Designing a minibinder against the sulfur carrier protein ThiS

The target is ThiS from Novosphingobium: MAQNDTPNALISLTVNGEPHRIAAGSTIADLVAEIGLDPAKVAVERNAEIAPRSTLADVTLGEGDTLEIVHFVGGG

The starting binder has 80 residues: DDDEEEEERAFLELMRRAFEPVREIAKRMPTKEALRLLKANFRRTLRMLKSSPAVSKKVIRRIRRAFIIEYSNALDDIEQ

Predicted starting complex, target first:
């Protein structure tokens, strides 16, 4: 019985032009945190659509997603 | 070195041109609609740049990443 929703199932993404694997069910915010960045300090394009920063925790990643995650530093 | 400086100037000019219509249109219409038009125009511009052998992939990536930042910030401004 595999109902524990284990994150063992991985999906494959392309992140900033490089392959990346993450647990199925992860959000964009989860990905950003996993790569060591602050979701409040990034700008994200997913599948040619720029995701509003407020939605990063609500958008679930899918197999084959292509993301460009841009970390900016400083006041803005 | 001179090629890198010319690429940097081209990058900055392209970004300025890409964002100028948003500022003009935002004076007259909802910023959200203006941003959609800007994004469509930027995607078209990016496609043209990708077809040019004179523009390196590195420059194209820099331009795309800068646009992603500015567009994302503009979206934040709308949501306030």
């Amino acid at each position: 019985m595999a109902q524990n929703d284990t994150p063992n199932a991985l999906i494959s993404l392309t992140v900033n032009g490089e392959p990346h694997r993450i647990a199925a069910g992860s959000t964009i915010a989860d990905l950003v945190a996993e790569i060591g960045l602050d979701p409040a300090k990034v700008a994200v394009e997913r599948n040619a659509e720029i995701a509003p920063r407020s939605t990063l925790a609500d958008v679930t990643l899918g197999e084959g997603d292509t993301l460009e995650i841009v970390h900016f530093v400083g006041g803005g | 070195d001179d090629d890198e400086e010319e690429e940097e100037r081209a990058f900055l000019e392209l970004m300025r041109r890409a964002f100028e219509p948003v500022r003009e249109i935002a004076k007259r219409m909802p910023t959200k609609e203006a941003l959609r038009l800007l994004k469509a125009n930027f995607r078209r511009t990016l496609r043209m740049l990708k077809s040019s052998p004179a523009v390196s992939k590195k420059v194209i990536r820099r331009i795309r990443r800068a646009f992603i930042i500015e567009y994302s910030n503009a979206l934040d401004d709308i949501e306030q």

The site centres on the target's strands, where Ala43, Val44 and Val70 form a nonpolar patch with the loop residues Ile50, Pro52 and Phe72. Acidic Glu45 and Glu68 and basic Arg53 add charge. The binder meets this surface mainly through its third helix. All structures and binding outcomes here are computed predictions, and none has been measured.

Trial 1. What happens with Arg64Lys, Arg65Gln and Ile68Lys in helix 3?

Result: Predicted binding is much weaker. The arginines had formed salt bridges with target Glu68, while binder Ile68 lay across the nonpolar patch. Burying a charge there is probably costly, but the new complex cannot be modelled reliably, and no substitution can be singled out.

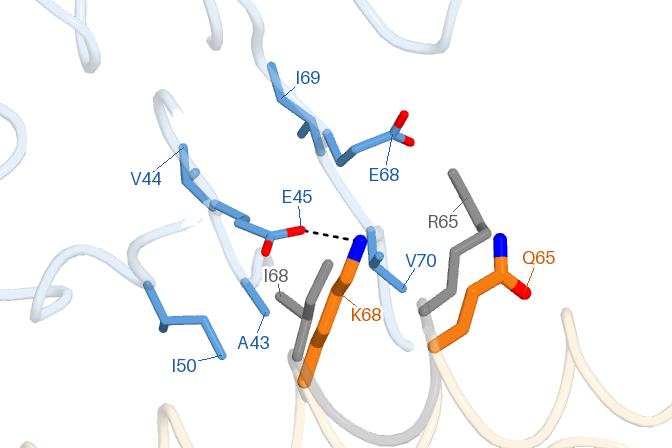
Ile68Lys and Arg65Gln near target Ile50, Glu68 and Val70, with old side chains gray, new ones orange and target residues blue. Here and below, any dashes link polar atoms that lie close in one sampled model; the text follows the consensus of the predictions, so the two can differ.

Trial 2. How do Asp2Leu, Arg65Gln and Asp76Glu fare?

Result: They weaken predicted binding. Binder position 65 trades its salt bridge with target Glu68 for a hydrogen bond, and position 76 keeps its bridge to target Arg53 but stops packing against it. Position 2 makes no lasting contact.

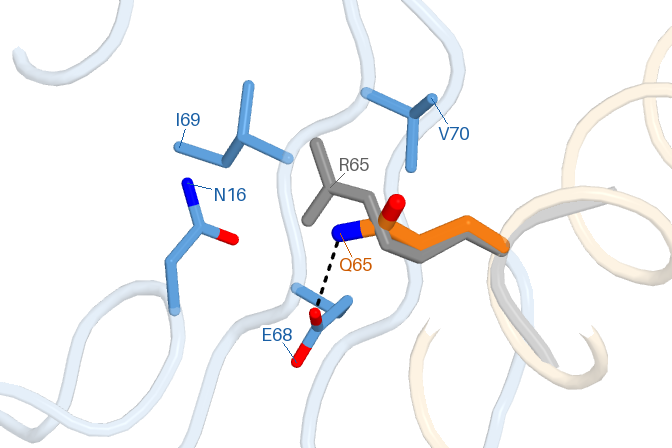
Arg65Gln beside target Glu68 and Val70.

Trial 3. What does Leu35Val do in helix 2?

Result: Predicted binding is stronger, making this the running best. Neither side chain steadily touches ThiS, yet binder Lys39 gains contact with target Pro52, and binder Phe42 with target Glu49. The smaller residue may let helix 2 settle differently.

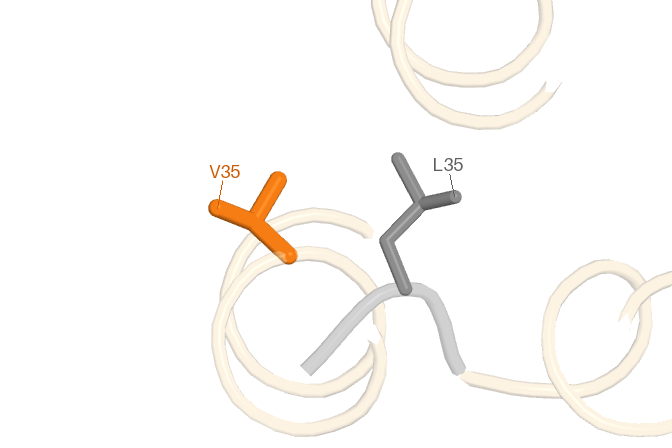
Leu35Val, with the old binder laid onto the new pose.

Trial 4. Does Ala18Ser in helix 1 make a difference?

Result: It strengthens predicted binding and is kept. The contacts do not explain why: position 18 stays off the interface, and binder Phe42 and Arg43 both lose contact with target Glu49.

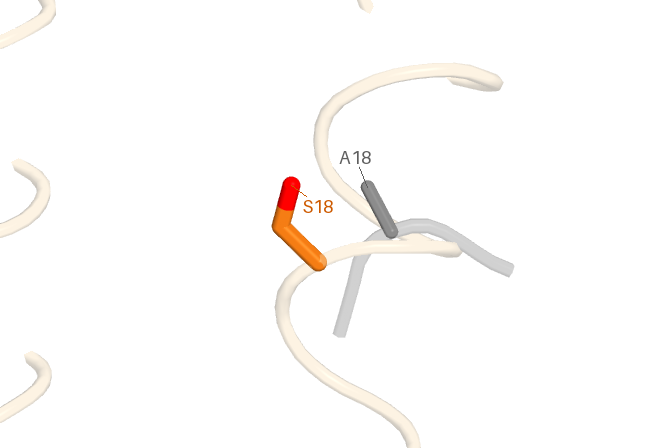
Ala18Ser, with the old binder overlaid on the new pose.

Trial 5. What follows from Tyr71Arg in helix 3?

Result: Predicted binding becomes far weaker. The arginine still lies against target Ile50 and adds a salt bridge to target Glu45, but binder Phe42 loses both those residues, and binder Lys39 leaves target Pro52. The new charge pair seems to come at the expense of helix 2 packing.

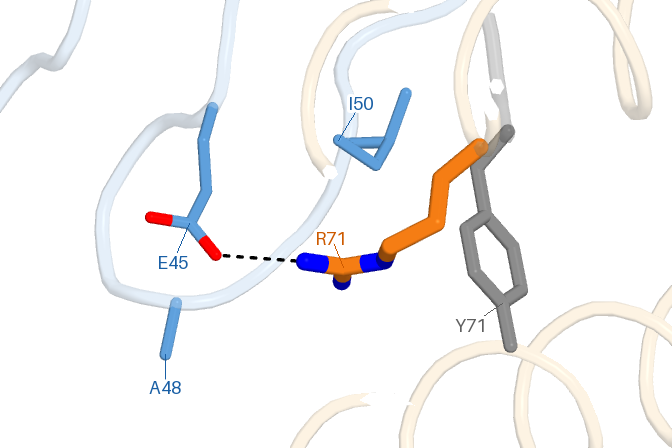
Tyr71Arg among target Glu45, Ala48 and Ile50.

Trial 6. What about Arg61Leu, earlier in that helix?

Result: Predicted binding is about the same, and the running best stands. The arginine hydrogen-bonded to the backbone of target Asn16 and paired with target Glu68, whereas leucine only grazes Glu68. Those polar links appear dispensable.

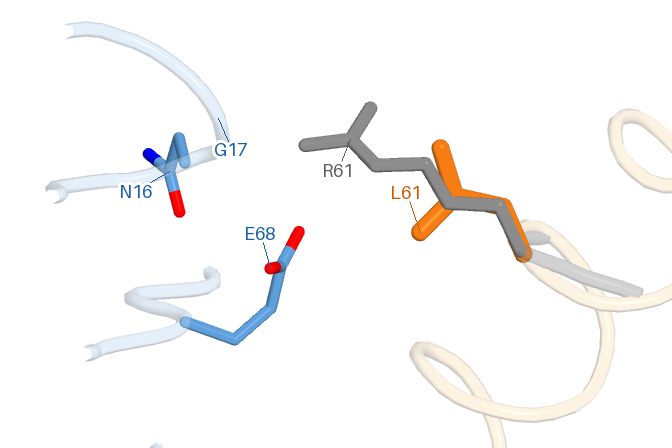
Arg61Leu near target Asn16, Gly17 and Glu68.

Trial 7. How does the binder respond to Ile69Val?

Result: Predicted binding hardly moves, so isoleucine stays. Valine, one carbon smaller, preserves the nonpolar contacts with target Val70 and Phe72 and adds one with Ala43.

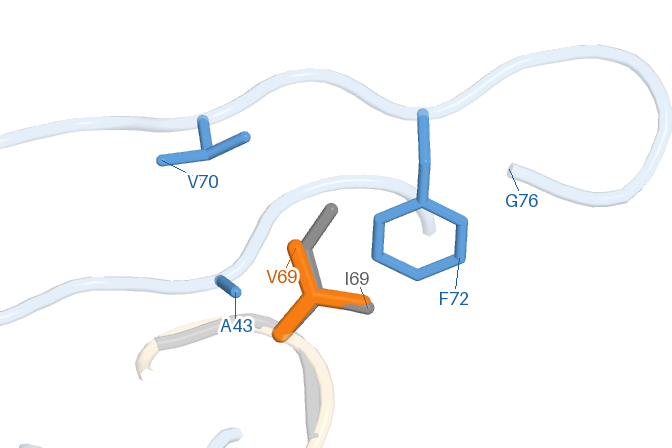
Ile69Val beside target Ala43, Val70 and Phe72.

Trial 8. What comes of Val22Ala, Arg65Gln and Ser72Thr?

Result: The combination gives weaker predicted binding. Binder Gln65 again replaces a salt bridge with a hydrogen bond, while binder Thr72 touches target Arg53 as well as Ala43. Position 22 has no steady target contact, though shrinking it could disturb the binder's own packing.

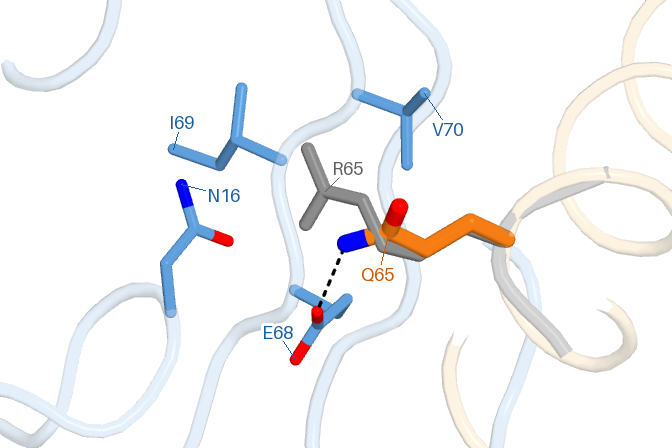
Arg65Gln with target Asn16, Glu68 and Val70.

Trial 9. And if Arg65Gln comes with Ser72Asn and Asp76Leu?

Result: Predicted binding is much weaker. Binder Gln65 behaves as before and Asn72 still meets target Ala43, but Leu76 can only rest against target Arg53 without pairing with its charge. That lost salt bridge is a plausible cause, though it is not tested alone.

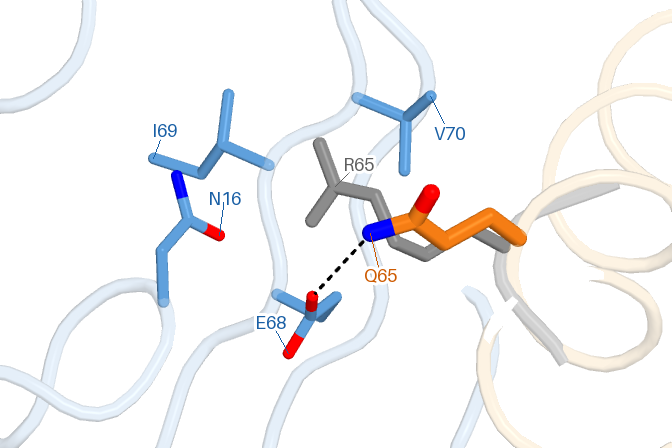
Arg65Gln near target Glu68 and Val70.

Trial 10. What do Phe42Tyr in helix 2 and Tyr71Thr in helix 3 do together?

Result: Predicted binding grows stronger, and both join the running best. Binder Tyr42 keeps the ring's packing on target Glu45 and Ile50 and adds a hydrogen bond to Glu45, whose carboxylate suits a hydroxyl donor. The smaller Thr71 still reaches target Ile50. Either substitution, or both, may be responsible.

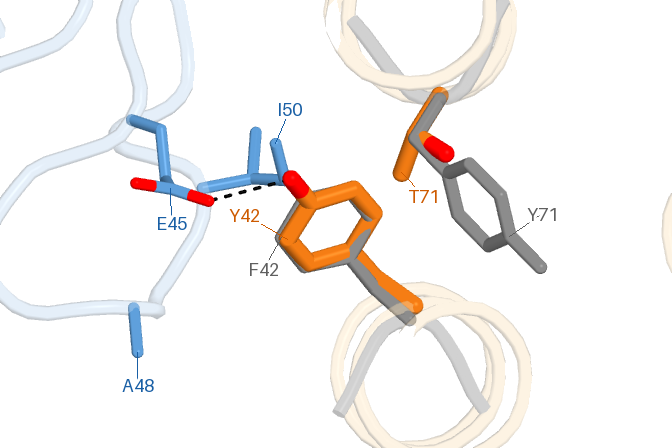
Phe42Tyr and Tyr71Thr around target Glu45 and Ile50.

Trial 11. How do Arg65Gln, Ser72Thr and Leu75Ile turn out?

Result: Predicted binding is stronger, and all three are carried forward. Binder Gln65 hydrogen-bonds to target Glu68 and this time keeps packing on both Glu68 and Val70. Binder Thr72 adds contact with target Arg53, while Ile75 holds target Pro52 but gives up Ile50. Two of these substitutions also appear in trial 8, so their value may depend on the surrounding residues.

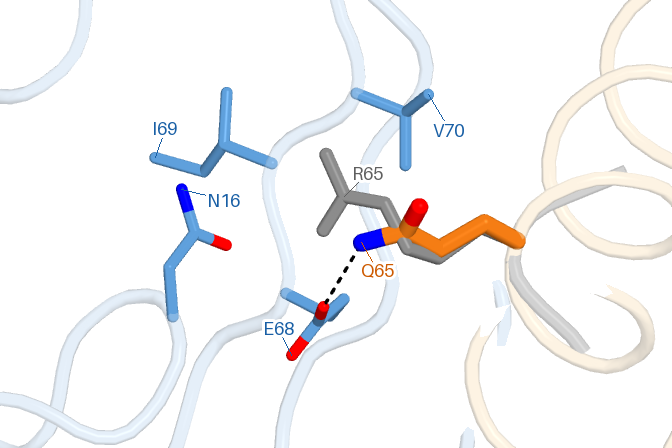
Arg65Gln alongside target Glu68 and Val70.

Trial 12. What is the effect of Asp1Ser, Ile69Ala and Asn73Leu?

Result: Predicted binding is essentially unchanged, and none is kept. Binder Ala69 loses target Val70, but positions 69 and 73 both still touch target Phe72. Binder Asp76 stops packing on target Arg53, and position 1 stays off the interface.

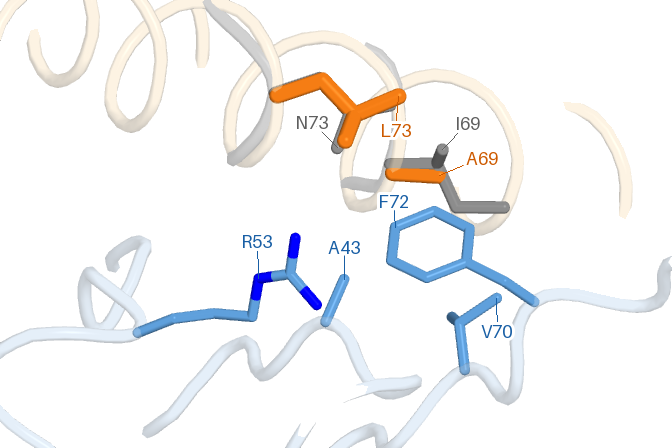
Ile69Ala and Asn73Leu near target Arg53, Val70 and Phe72.

Trial 13. Suppose Ile69Ala comes with Lys50Leu and Asp77Glu instead?

Result: Predicted binding stays level, leaving the running best in place. Binder Ala69 retains only target Phe72, and positions 50 and 77 make no steady contact. Binder Arg64 loses its bridge to target Glu68 at no evident cost.

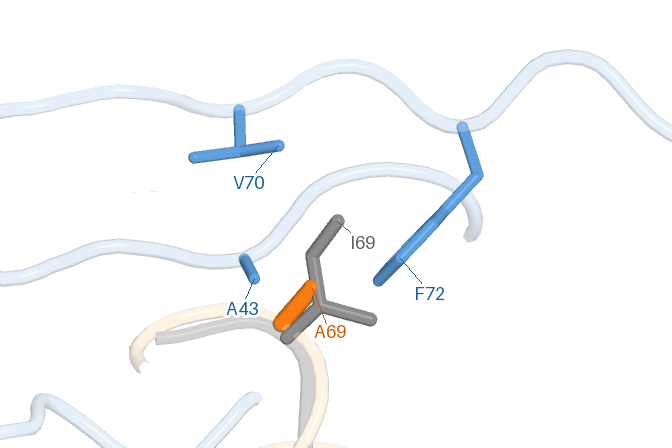
Ile69Ala beside target Ala43, Val70 and Phe72.

Trial 14. Where do Tyr42Lys, Arg64Asn and Glu79Tyr lead?

Result: Predicted binding weakens sharply. Binder Lys42 forms a salt bridge with target Glu45 but loses the ring's packing on it. The shorter, neutral Asn64 forfeits the bridges to both target glutamates, and binder Tyr79 swaps a hydrogen bond with target Ser54 for contact with Pro52. Any of these losses could contribute.

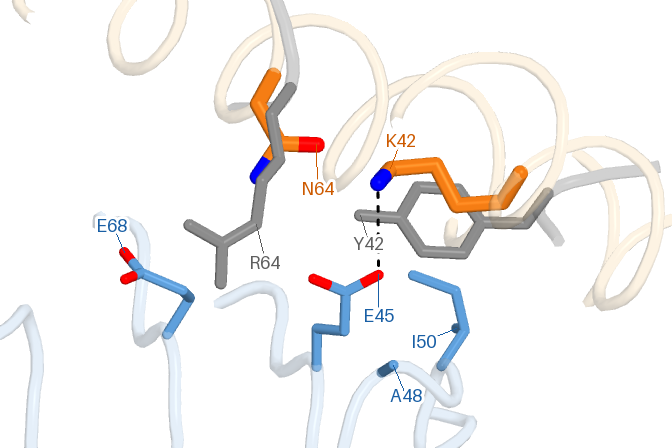
Tyr42Lys and Arg64Asn near target Glu45, Ile50 and Glu68.

Trial 15. What does Arg61Ser do?

Result: There is little change in predicted binding, and arginine stays. Serine loses the links to target Asn16 and Glu68, and binder Gln65 loses its hydrogen bond to that glutamate. As with leucine, this suggests that position 61 contributes little.

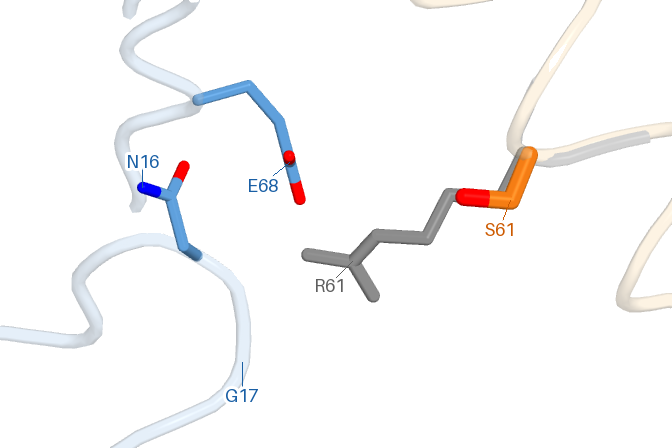
Arg61Ser near target Asn16, Gly17 and Glu68.

Trial 16. How do Ile69Ala and Asn73Leu behave as a pair?

Result: Predicted binding is much the same, and the pair is not adopted. As in trial 12, both touch target Phe72, while packing on target Val70 and Arg53 is reduced.

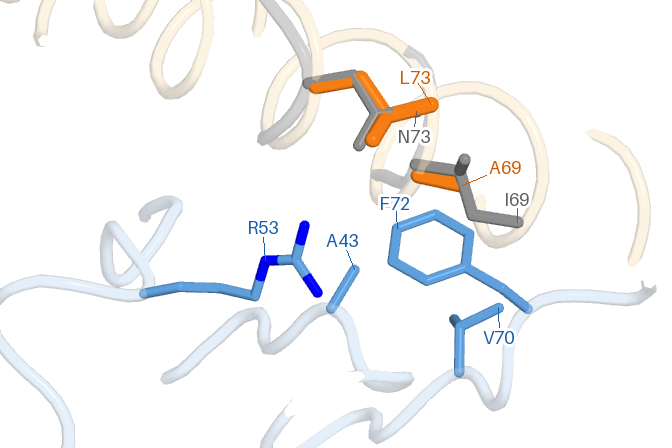
Ile69Ala and Asn73Leu beside target Val70 and Phe72.

Trial 17. What if Thr45His in helix 2 accompanies Ile69Ala and Asn73Leu?

Result: Predicted binding holds steady, as does the running best. Binder position 45 makes no lasting target contact with either side chain, and the other two repeat their previous pattern.

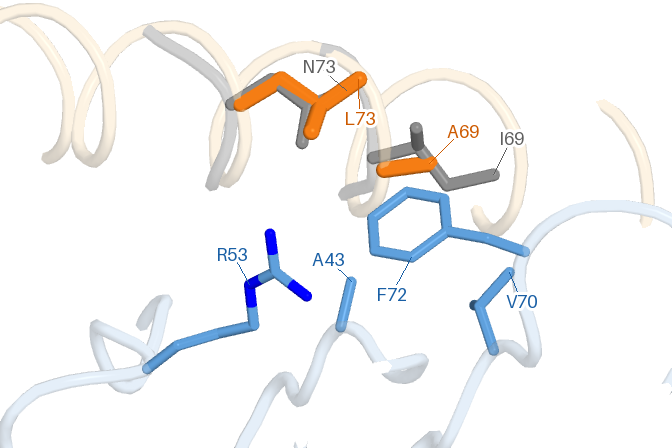
Ile69Ala and Asn73Leu with target Ala43, Arg53 and Phe72.

Trial 18. What happens with Lys39Met, Tyr42Arg and Arg43Phe in helix 2?

Result: Far weaker binding is predicted. Binder Arg42 pairs with target Glu45 but lacks the ring's packing on Glu45 and Ile50. Binder Met39 leaves target Pro52, and Phe43 loses a faint contact with target Ala48. Binder Leu46 and Ile68 also shed contacts, suggesting a looser fit that one salt bridge cannot offset.

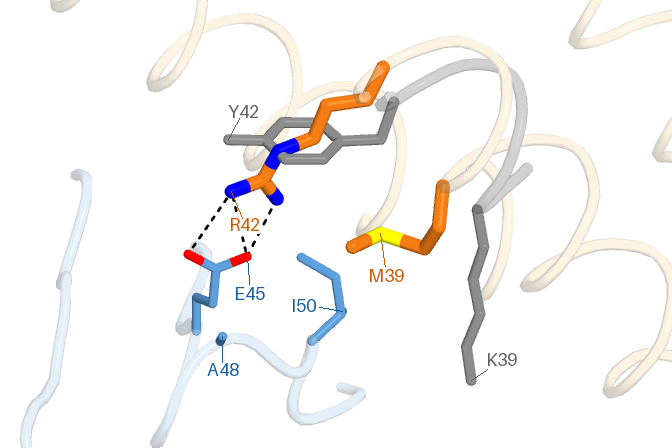
Tyr42Arg and Lys39Met near target Glu45, Ala48 and Ile50, with the old binder laid onto the new pose.

Trial 19. What does Ile69Ala do alone?

Result: Predicted binding is about the same, and isoleucine is retained. Alanine gives up target Val70 and keeps Phe72, so bulk at this position seems unnecessary.

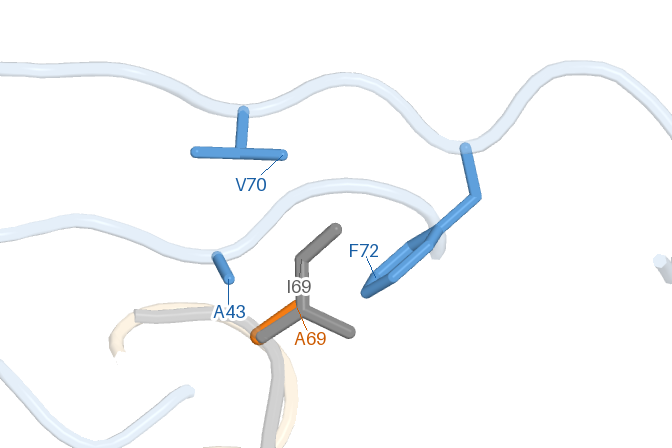
Ile69Ala near target Ala43, Val70 and Phe72.

The overall best design comes from trial 11 and has far stronger predicted binding than the start. It carries Ala18Ser, Leu35Val, Phe42Tyr, Arg65Gln, Tyr71Thr, Ser72Thr and Leu75Ile.

Its sequence is: DDDEEEEERAFLELMRRSFEPVREIAKRMPTKEAVRLLKANYRRTLRMLKSSPAVSKKVIRRIRQAFIIETTNAIDDIEQ

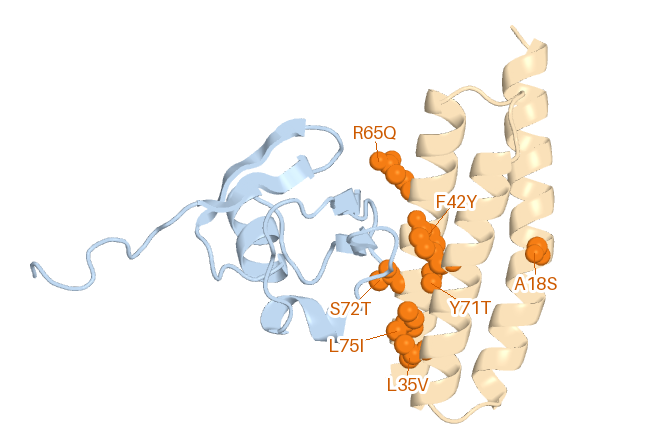
The final complex, with the target pale blue, the binder pale orange and side chains that differ from the start as orange spheres.

The predictions favor a binder that covers the nonpolar patch of ThiS with uncharged side chains: Ile68 at the centre, with Thr71, Thr72 and Ile75 alongside. From helix 2 they favor Tyr42, whose ring lies on target Ile50 while it hydrogen-bonds to target Glu45. Around this core, they favor keeping binder Arg64 opposite the target's glutamates and binder Asp76 opposite target Arg53. Most of these preferences are inferred from grouped substitutions. Binder Ser18 and Val35 each help without steady target contact, whereas positions 61, 69 and 73 tolerate the replacements tried, and glutamine at 65 is acceptable in some combinations.

The predictions argue against positive charge at binder positions 42, 68 and 71. Every design that gains a salt bridge to target Glu45 while losing the aromatic packing at position 42 has much weaker predicted binding.